The target is the P2-like prophage tail protein X from Novispirillaceae; the sequence below may be one domain of it.

Target: MRTYAVDQDGIRLDRVVLDAYGTLAGAYEAVIEANPGLAGRIQALMAGDVVNLPSLPNPVQGAALPQRLFD

The binder is a nanobody, numbered straight along the chain rather than by an antibody scheme. Starting design: QVQLAETGGGLVQPGGARTLSCAASESIDSFFLIGWYRQAPGKPRELVAEISRSSLIFYGDSLKGRFTISRDNAANTVNLQMNNLAPEDTALYYCNAKRQTSSGTVEYWGQGTQVTVSS

Everything here is in silico: structures and outcomes alike come from a model's own judgement of the interface, and nothing has been measured.

## Round 1: p.Leu33Tyr + p.Ile57Val

Both mutations go into the starting design. Leu33, in CDR1, packs against the target's Ala20. Ile57, in CDR2, only grazes Thr3 and Tyr4.

The interface with the target after p.Leu33Tyr + p.Ile57Val is plausibly far less stable, by prediction, so the starting design remains the running best. The model can't settle on a placement for the pair. One possible reason is that a larger, more polar ring suits the spot beside Ala20 poorly, though the two changes aren't separated.

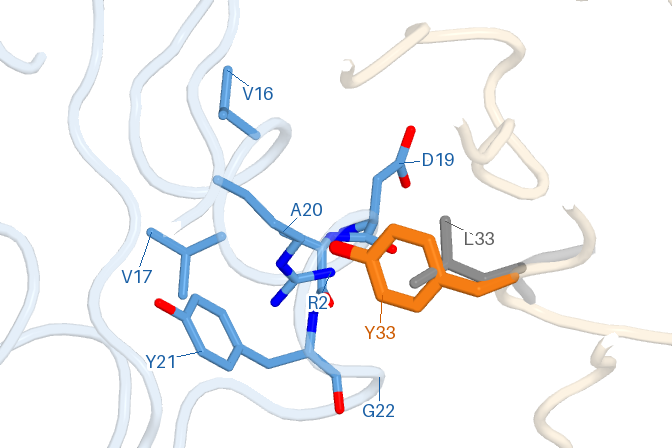
Close-up of p.Leu33Tyr laid onto the earlier design's pose, old side chain gray, new one orange, and target residues including Asp19, Ala20 and Tyr21 blue. Here and below, any dashes link polar atoms that lie close in one sampled model; the text follows the consensus of the predictions, so the two can differ.

## Round 2: p.Leu33Trp + p.Gln100Tyr

Leu33 is again the residue against Ala20. Gln100, in CDR3, packs on the target's Gly22.

Incorporating p.Leu33Trp + p.Gln100Tyr will, the model predicts, sharply reduce affinity. The running best is unchanged. Again no reliable placement emerges, so there are no new contacts to read. Two bulky rings arriving together may simply crowd this surface, and either could be to blame.

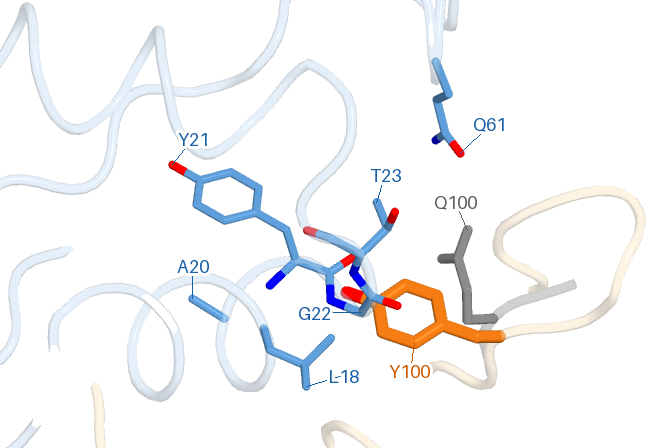
Close-up of p.Gln100Tyr laid onto the earlier design's pose, with Tyr21, Gly22 and Gln61 among the target residues drawn.

## Round 3: p.Phe32Tyr

Phe32, in CDR1, packs on the target's Tyr21 and Gly22. This mutation keeps the ring and adds a hydroxyl.

Assessed p.Phe32Tyr; the binder is predicted to perform about like the running best, and the mutation isn't carried forward. Tyr32 keeps both packing contacts, and its side chain gains a hydrogen bond to the backbone of Tyr21. The likely reading is that the new bond roughly pays for burying a polar group.

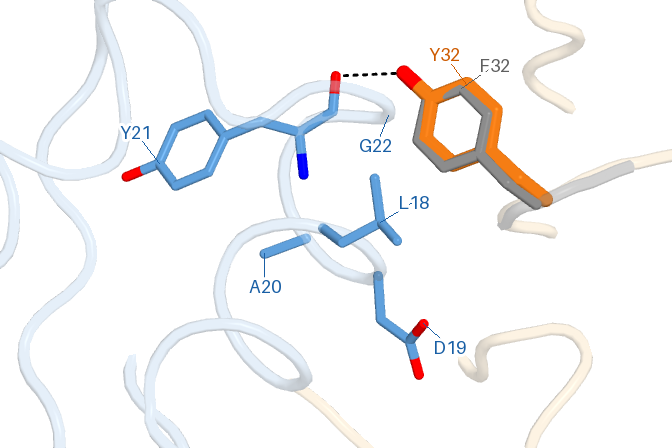
Close-up of p.Phe32Tyr, with Asp19, Tyr21 and Gly22 among the target residues drawn.

## Round 4: p.Ser52Trp

Ser52 is a small CDR2 residue that both hydrogen-bonds to and packs against the target's Asp19. Here it becomes the largest side chain available.

The interface with the target after p.Ser52Trp is plausibly much less stable, according to the prediction. The running best stays put. The model loses its grip on how the two proteins fit together. Size is the natural suspect: Trp probably needs more room than Ser leaves next to Asp19.

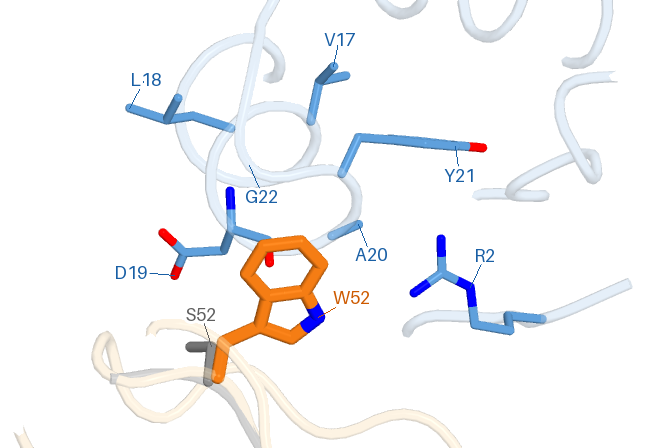
Close-up of p.Ser52Trp laid onto the earlier design's pose, with Leu18, Asp19 and Ala20 among the target residues drawn.

## Round 5: p.Ile57Lys

Ile57 makes only glancing contact with the target's Thr3 and Tyr4. The mutation swaps a greasy side chain for a charged one.

Incorporating p.Ile57Lys will probably not alter affinity much, by the model's estimate, and the running best is kept. Lys57 grazes the same two residues. With so little contact before or after, the change in chemistry likely has little to act on.

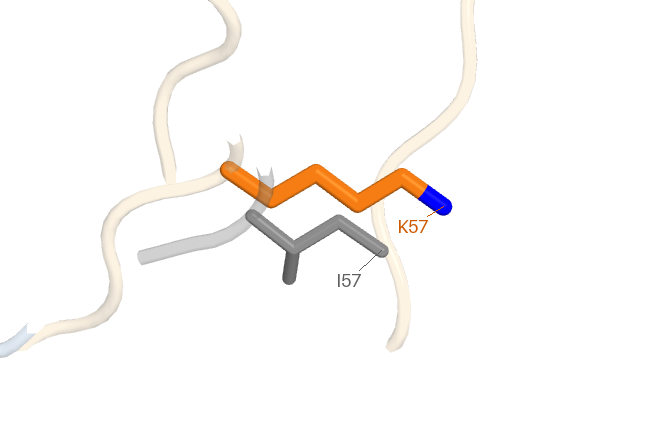
Close-up of p.Ile57Lys, where no target residue is close enough to be drawn.

## Round 6: p.Ile34Met + p.Gln100Leu

Ile34, in CDR1, has no steady contact with the target. Gln100 packs on Gly22.

Assessed p.Ile34Met + p.Gln100Leu; the binder is predicted to land about level with the running best, which stays as it is. Met34 still touches nothing steadily, while Leu100 sits more loosely against Gly22 than Gln100 did. That contact probably contributes little in this setting.

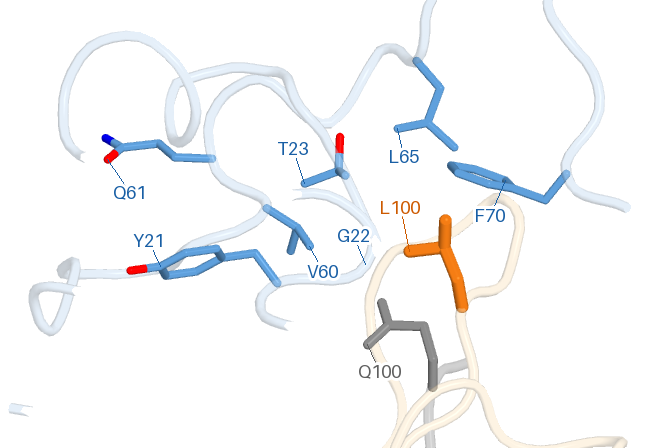
Close-up of p.Gln100Leu, with Tyr21, Gly22 and Gln61 among the target residues drawn.

## Round 7: p.Leu56Phe + p.Gln100Leu

Leu56, in CDR2, packs on the target's Tyr4, Val16 and Asp19. Gln100 is on Gly22, as before.

The interface with the target after p.Leu56Phe + p.Gln100Leu is plausibly far more stable, by prediction, and this design becomes the running best. Phe56 keeps Leu56's contacts and adds Ile11 and Arg15. Leu100 packs on Gly22, and the unchanged Phe58 now reaches Val16. The wider ring at 56 probably covers more of the target, but the pair was tested together, so the credit isn't settled.

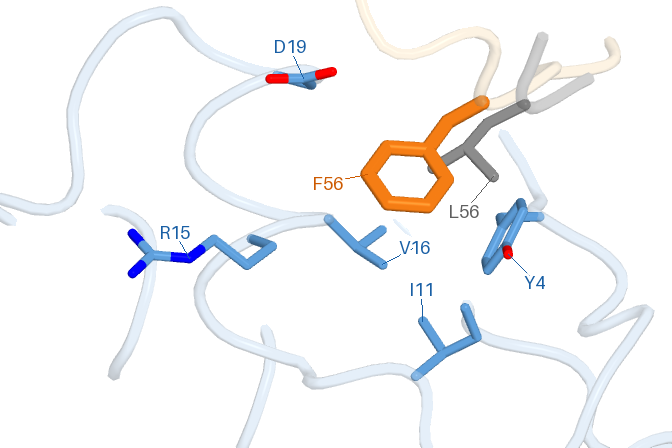
Close-up of p.Leu56Phe, with the target's Tyr4, Ile11, Arg15, Val16 and Asp19 drawn.

## Round 8: p.Leu33Ala + p.Phe56Leu

In the running best, Leu33 lightly touches the target's Arg2, Asp19 and Ala20. Phe56 packs on Tyr4, Ile11, Arg15, Val16 and Asp19. Both side chains get smaller.

Incorporating p.Leu33Ala + p.Phe56Leu will greatly reduce affinity, if the prediction holds, so neither is kept. The binder shifts on the target. Ala33 is left with a slight touch on Asp19, Leu56 loses Ile11 and Arg15, and Phe58 loses Val16. Tyr59's backbone gains a hydrogen bond to Thr3, but Lys98 ends up near Arg2, with like charges facing. Lost greasy surface is a reasonable explanation, shared between the two mutations.

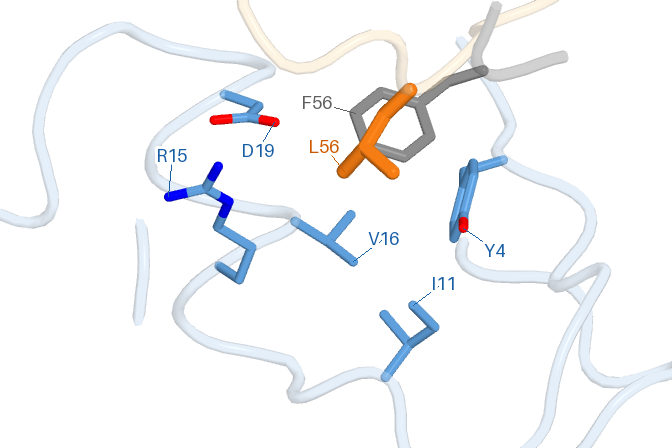
Close-up of p.Phe56Leu, with the target's Tyr4, Ile11, Arg15, Val16 and Asp19 drawn.

## Round 9: p.Ser54Lys + p.Leu100Phe

Ser54, in CDR2, hydrogen-bonds to the target's Asp19 through both its side chain and its backbone. Leu100 packs on Gly22.

Assessed p.Ser54Lys + p.Leu100Phe; the binder is predicted to fall far short of the running best, which carries on unchanged. The pose shifts. Lys54 packs on Asp19 but no longer hydrogen-bonds to it, and sits near Arg15. Phe100 still packs on Gly22. Repulsion between Lys54 and Arg15 may be part of the problem, though Phe100 can't be cleared.

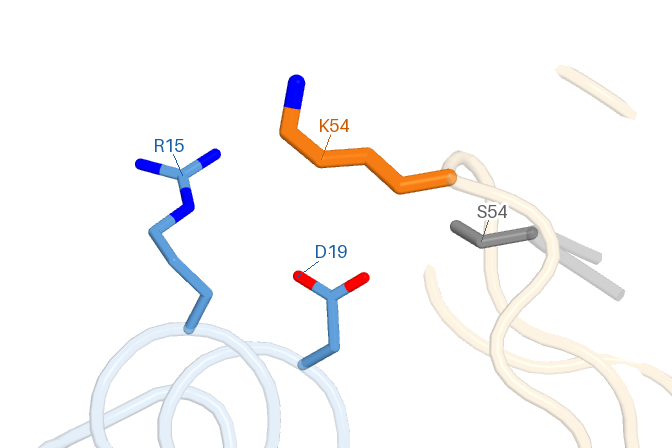
Close-up of p.Ser54Lys, with the target's Arg15 and Asp19 drawn.

## Round 10: p.Phe32Trp

In the running best, Phe32 packs on the target's Gly22. This is a single mutation to a larger aromatic side chain, one that can also hydrogen-bond.

The interface with the target after p.Phe32Trp is plausibly more stable, the model predicts, and the mutation joins the running best. Trp32 packs on both Tyr21 and Gly22, and its side chain hydrogen-bonds to the backbone of Asp19. Extra aromatic surface plus that bond probably accounts for the gain.

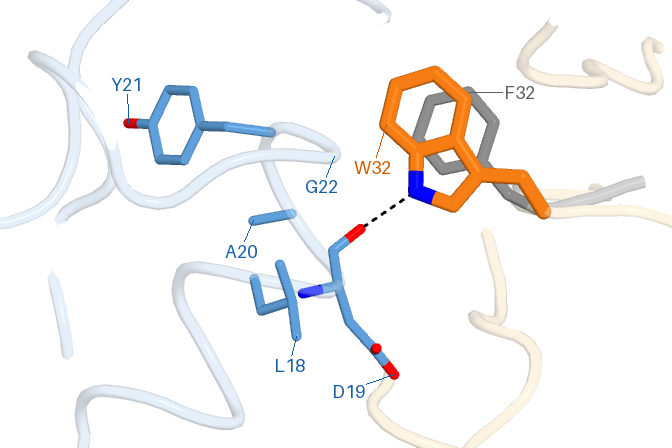
Close-up of p.Phe32Trp, with Asp19, Tyr21 and Gly22 among the target residues drawn.

## Round 11: p.Phe56Leu + p.Ile57Lys

Phe56 has the same broad set of contacts: Tyr4, Ile11, Arg15, Val16 and Asp19. Ile57 still only brushes Thr3 and Tyr4.

Incorporating p.Phe56Leu + p.Ile57Lys will, by prediction, cut affinity heavily, and the running best stands. Leu56 gives up Ile11, Ser54's backbone loses its hydrogen bond to Asp19, and Lys57 touches what Ile57 did. Since p.Ile57Lys alone made little difference in the starting design, the smaller side chain at 56 is the likelier cause.

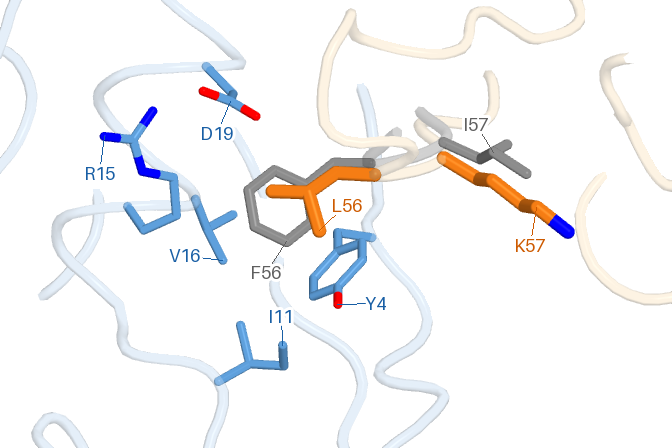
Close-up of p.Phe56Leu + p.Ile57Lys, with the target's Tyr4, Ile11, Arg15, Val16 and Asp19 drawn.

## Round 12: p.Ser52Tyr + p.Thr101Asp

Ser52 still hydrogen-bonds to and packs on the target's Asp19. Thr101, in CDR3, has no steady contact.

Assessed p.Ser52Tyr + p.Thr101Asp; the binder is predicted to do far worse than the running best, so both are dropped. The model has no dependable arrangement to offer. Tyr may be too big beside Asp19, as Trp seemed to be, but Asp101 came along too.

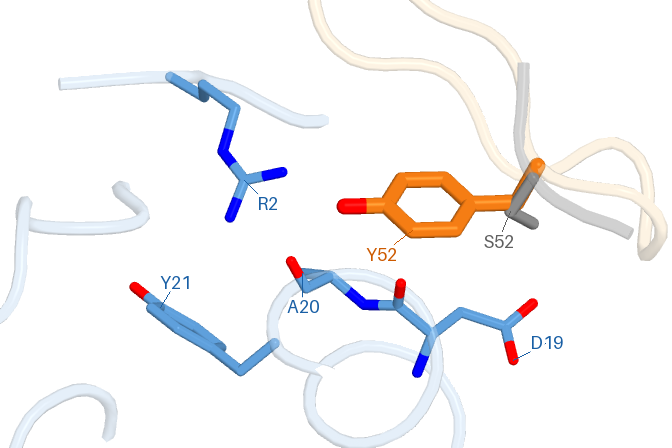
Close-up of p.Ser52Tyr laid onto the earlier design's pose, with the target's Arg2, Asp19, Ala20 and Tyr21 drawn.

## Round 13: p.Phe58Ser + p.Gly104Asn

Phe58, in CDR2, packs on the target's Arg2, Tyr4, Val16, Asp19, Ala20 and Leu53. Gly104, in CDR3, touches nothing steadily.

The interface with the target after p.Phe58Ser + p.Gly104Asn is plausibly far less stable, on the model's prediction. The running best is retained. No trustworthy pose comes back. Small, polar Ser can't replace the greasy surface of Phe, which is the likelier reason, though Asn104 wasn't tested apart.

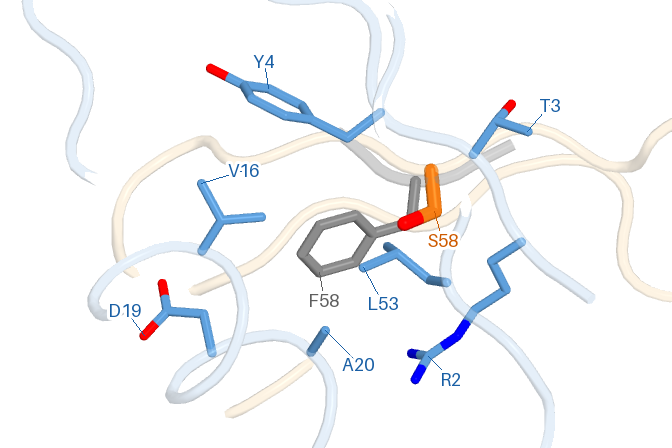
Close-up of p.Phe58Ser laid onto the earlier design's pose, with Tyr4, Val16, Ala20 and Leu53 among the target residues drawn.

## Round 14: p.Arg53Lys + p.Phe56Tyr

Arg53, in CDR2, lightly touches the target's Asp19. Phe56 packs on Tyr4, Ile11, Arg15, Val16 and Asp19. One mutation keeps the positive charge, the other keeps the ring.

Incorporating p.Arg53Lys + p.Phe56Tyr is predicted not to alter affinity appreciably, and the running best stays the same. Lys53 still only skims Asp19, and Tyr56 packs on every residue Phe56 did. Conserved charge and aromaticity probably explain the tie.

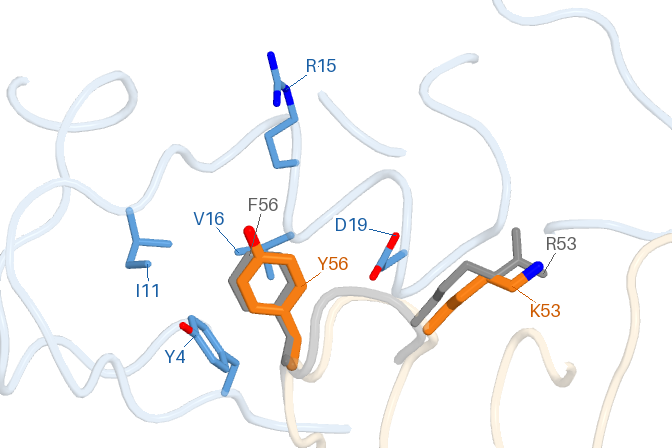
Close-up of p.Arg53Lys + p.Phe56Tyr, with the target's Tyr4, Ile11, Arg15, Val16 and Asp19 drawn.

## Round 15: p.Leu33Arg

Leu33 lightly touches the target's Arg2, Asp19 and Ala20. A long, charged side chain takes its place, with no other mutation.

Assessed p.Leu33Arg; the binder is predicted to trail the running best by a wide margin, and Leu33 stays. The model can't place this variant with any confidence. A plausible cause is putting a bulky positive charge close to Arg2.

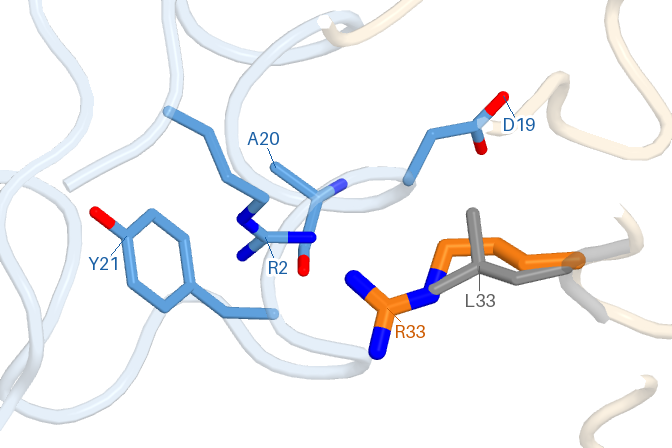
Close-up of p.Leu33Arg laid onto the earlier design's pose, with the target's Arg2, Asp19, Ala20 and Tyr21 drawn.

## Round 16: p.Trp32His + p.Phe58Tyr

Trp32 packs on the target's Tyr21 and Gly22 and hydrogen-bonds to the backbone of Asp19. Phe58 packs on Arg2, Tyr4, Val16, Asp19, Ala20 and Leu53.

The interface with the target after p.Trp32His + p.Phe58Tyr is plausibly much less stable, by prediction, and the running best holds. The pose moves, and His32 has no steady contact. Tyr58 gains a hydrogen bond to Asp19 but stops packing on it and on Val16. Ser52 also stops packing on Asp19, and Ser54's backbone bond there goes. The smaller, more polar ring at 32 may be a cause, but the mutations aren't separated.

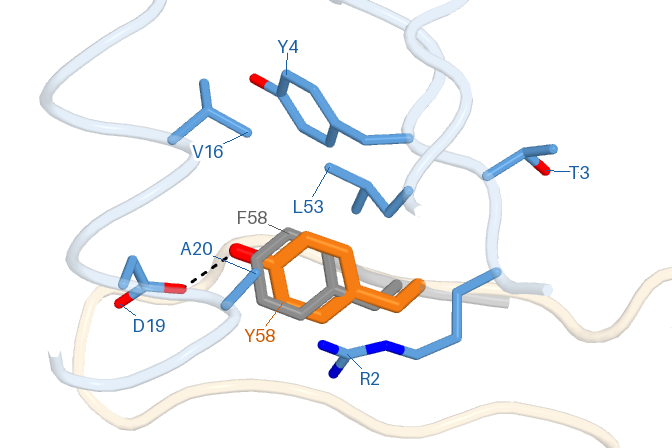
Close-up of p.Phe58Tyr, with Tyr4, Val16, Asp19 and Leu53 among the target residues drawn.

## Round 17: p.Ser54Asn + p.Tyr59Lys

Ser54 hydrogen-bonds to the target's Asp19 through side chain and backbone. Tyr59, in CDR2, pairs backbone to backbone with Thr3.

Incorporating p.Ser54Asn + p.Tyr59Lys will boost affinity, by prediction, and the design becomes the running best. The pose shifts. Asn54 keeps a side-chain hydrogen bond to Asp19 and now packs on it, while its backbone bond is gone. Lys59 keeps the backbone pairing with Thr3. Asn's extra size may help at Asp19, but the contacts don't show what Lys59 adds, and the gain can't be divided.

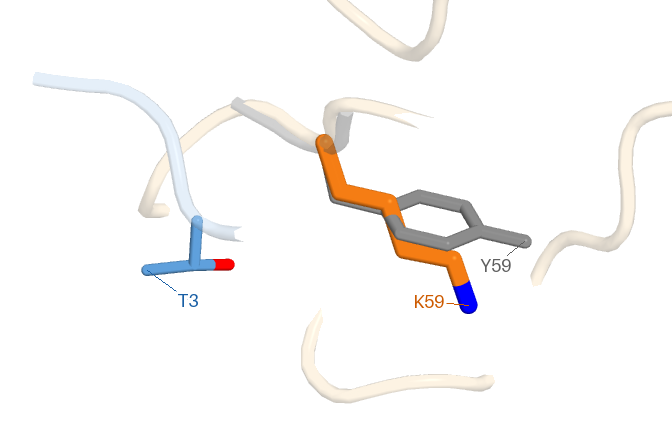
Close-up of p.Tyr59Lys, with the target's Thr3 drawn.

## Round 18: p.Ser52Arg + p.Thr105Leu

Ser52 hydrogen-bonds to and packs on the target's Asp19. Thr105, in CDR3, barely reaches Gln61.

Assessed p.Ser52Arg + p.Thr105Leu; the binder is predicted to lag far behind the running best, and neither mutation is kept. No stable placement is found. Arg's opposite charge to Asp19 evidently isn't enough to save the pair, and its bulk may be the trouble, with Leu105 a possible contributor.

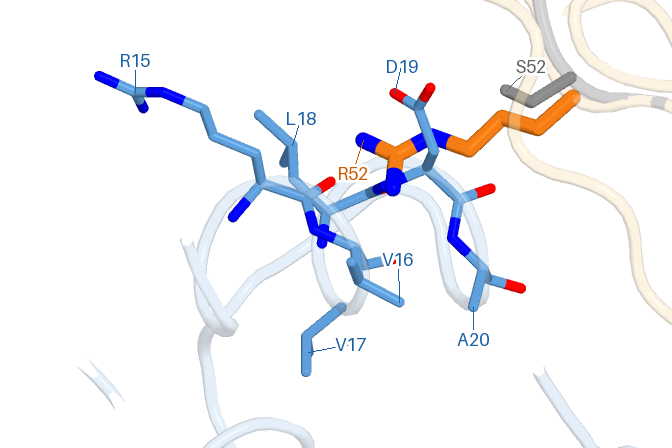
Close-up of p.Ser52Arg laid onto the earlier design's pose, with Arg15, Leu18, Asp19 and Ala20 among the target residues drawn.

## What this target wants from a binder

The overall best is the round 17 design, which carries p.Phe32Trp, p.Ser54Asn, p.Leu56Phe, p.Tyr59Lys and p.Gln100Leu. It is predicted to be far better than the start, with a confidently modelled interface.

Best design: QVQLAETGGGLVQPGGARTLSCAASESIDSFWLIGWYRQAPGKPRELVAEISRNSFIFKGDSLKGRFTISRDNAANTVNLQMNNLAPEDTALYYCNAKRLTSSGTVEYWGQGTQVTVSS

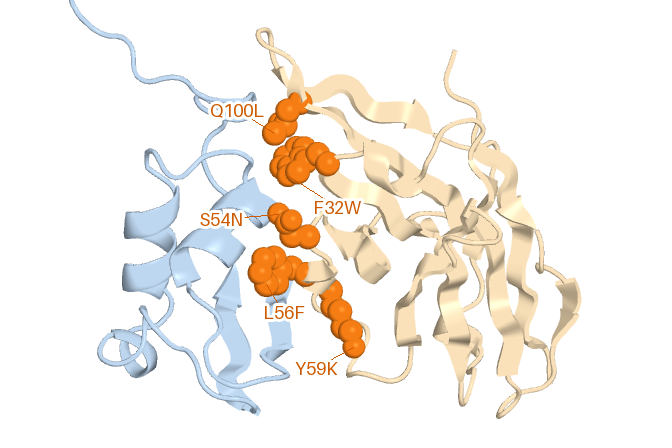
The whole final complex, target pale blue and binder pale orange, with the side chains that differ from the start as orange spheres.

The predictions favor a greasy, aromatic CDR2 surface centred on the target's Val16 and Asp19. At 56, Phe or Tyr looks suitable, and both returns to Leu came out far worse, each with a companion mutation. At 58, keep Phe: Ser and Tyr each sat in a losing pair, so the evidence is strong for the pairs and weaker for the residue.

At 32, Trp is the best supported choice, because it was tested alone. Tyr only matched Phe there, and His fared badly alongside another mutation.

Around Asp19, small polar side chains do well. Keep Ser at 52, where Trp failed alone and Tyr and Arg failed in pairs. At 54, Ser works and Asn looks promising, while Lys is doubtful near Arg15.

Leu33 is best left alone. Arg failed there by itself, and Tyr, Trp and Ala all failed in company. Position 100 is less clear: Leu on Gly22 is acceptable, while the aromatic replacements appeared only in losing pairs.

Some contacts were never challenged but persist in the best design: Glu50's salt bridge with Arg2, Leu47 packing on Arg2, and Asp61 packing on Met1. Keeping them is the cautious choice. Position 59 pairs through its backbone and accepts Lys, and position 57 tolerates Lys, at least in the starting design. What to avoid, then, is bulk at 52, any of the tried swaps at 33, added positive charge near Arg2 or Arg15, and shrinking the side chains at 56 and 58.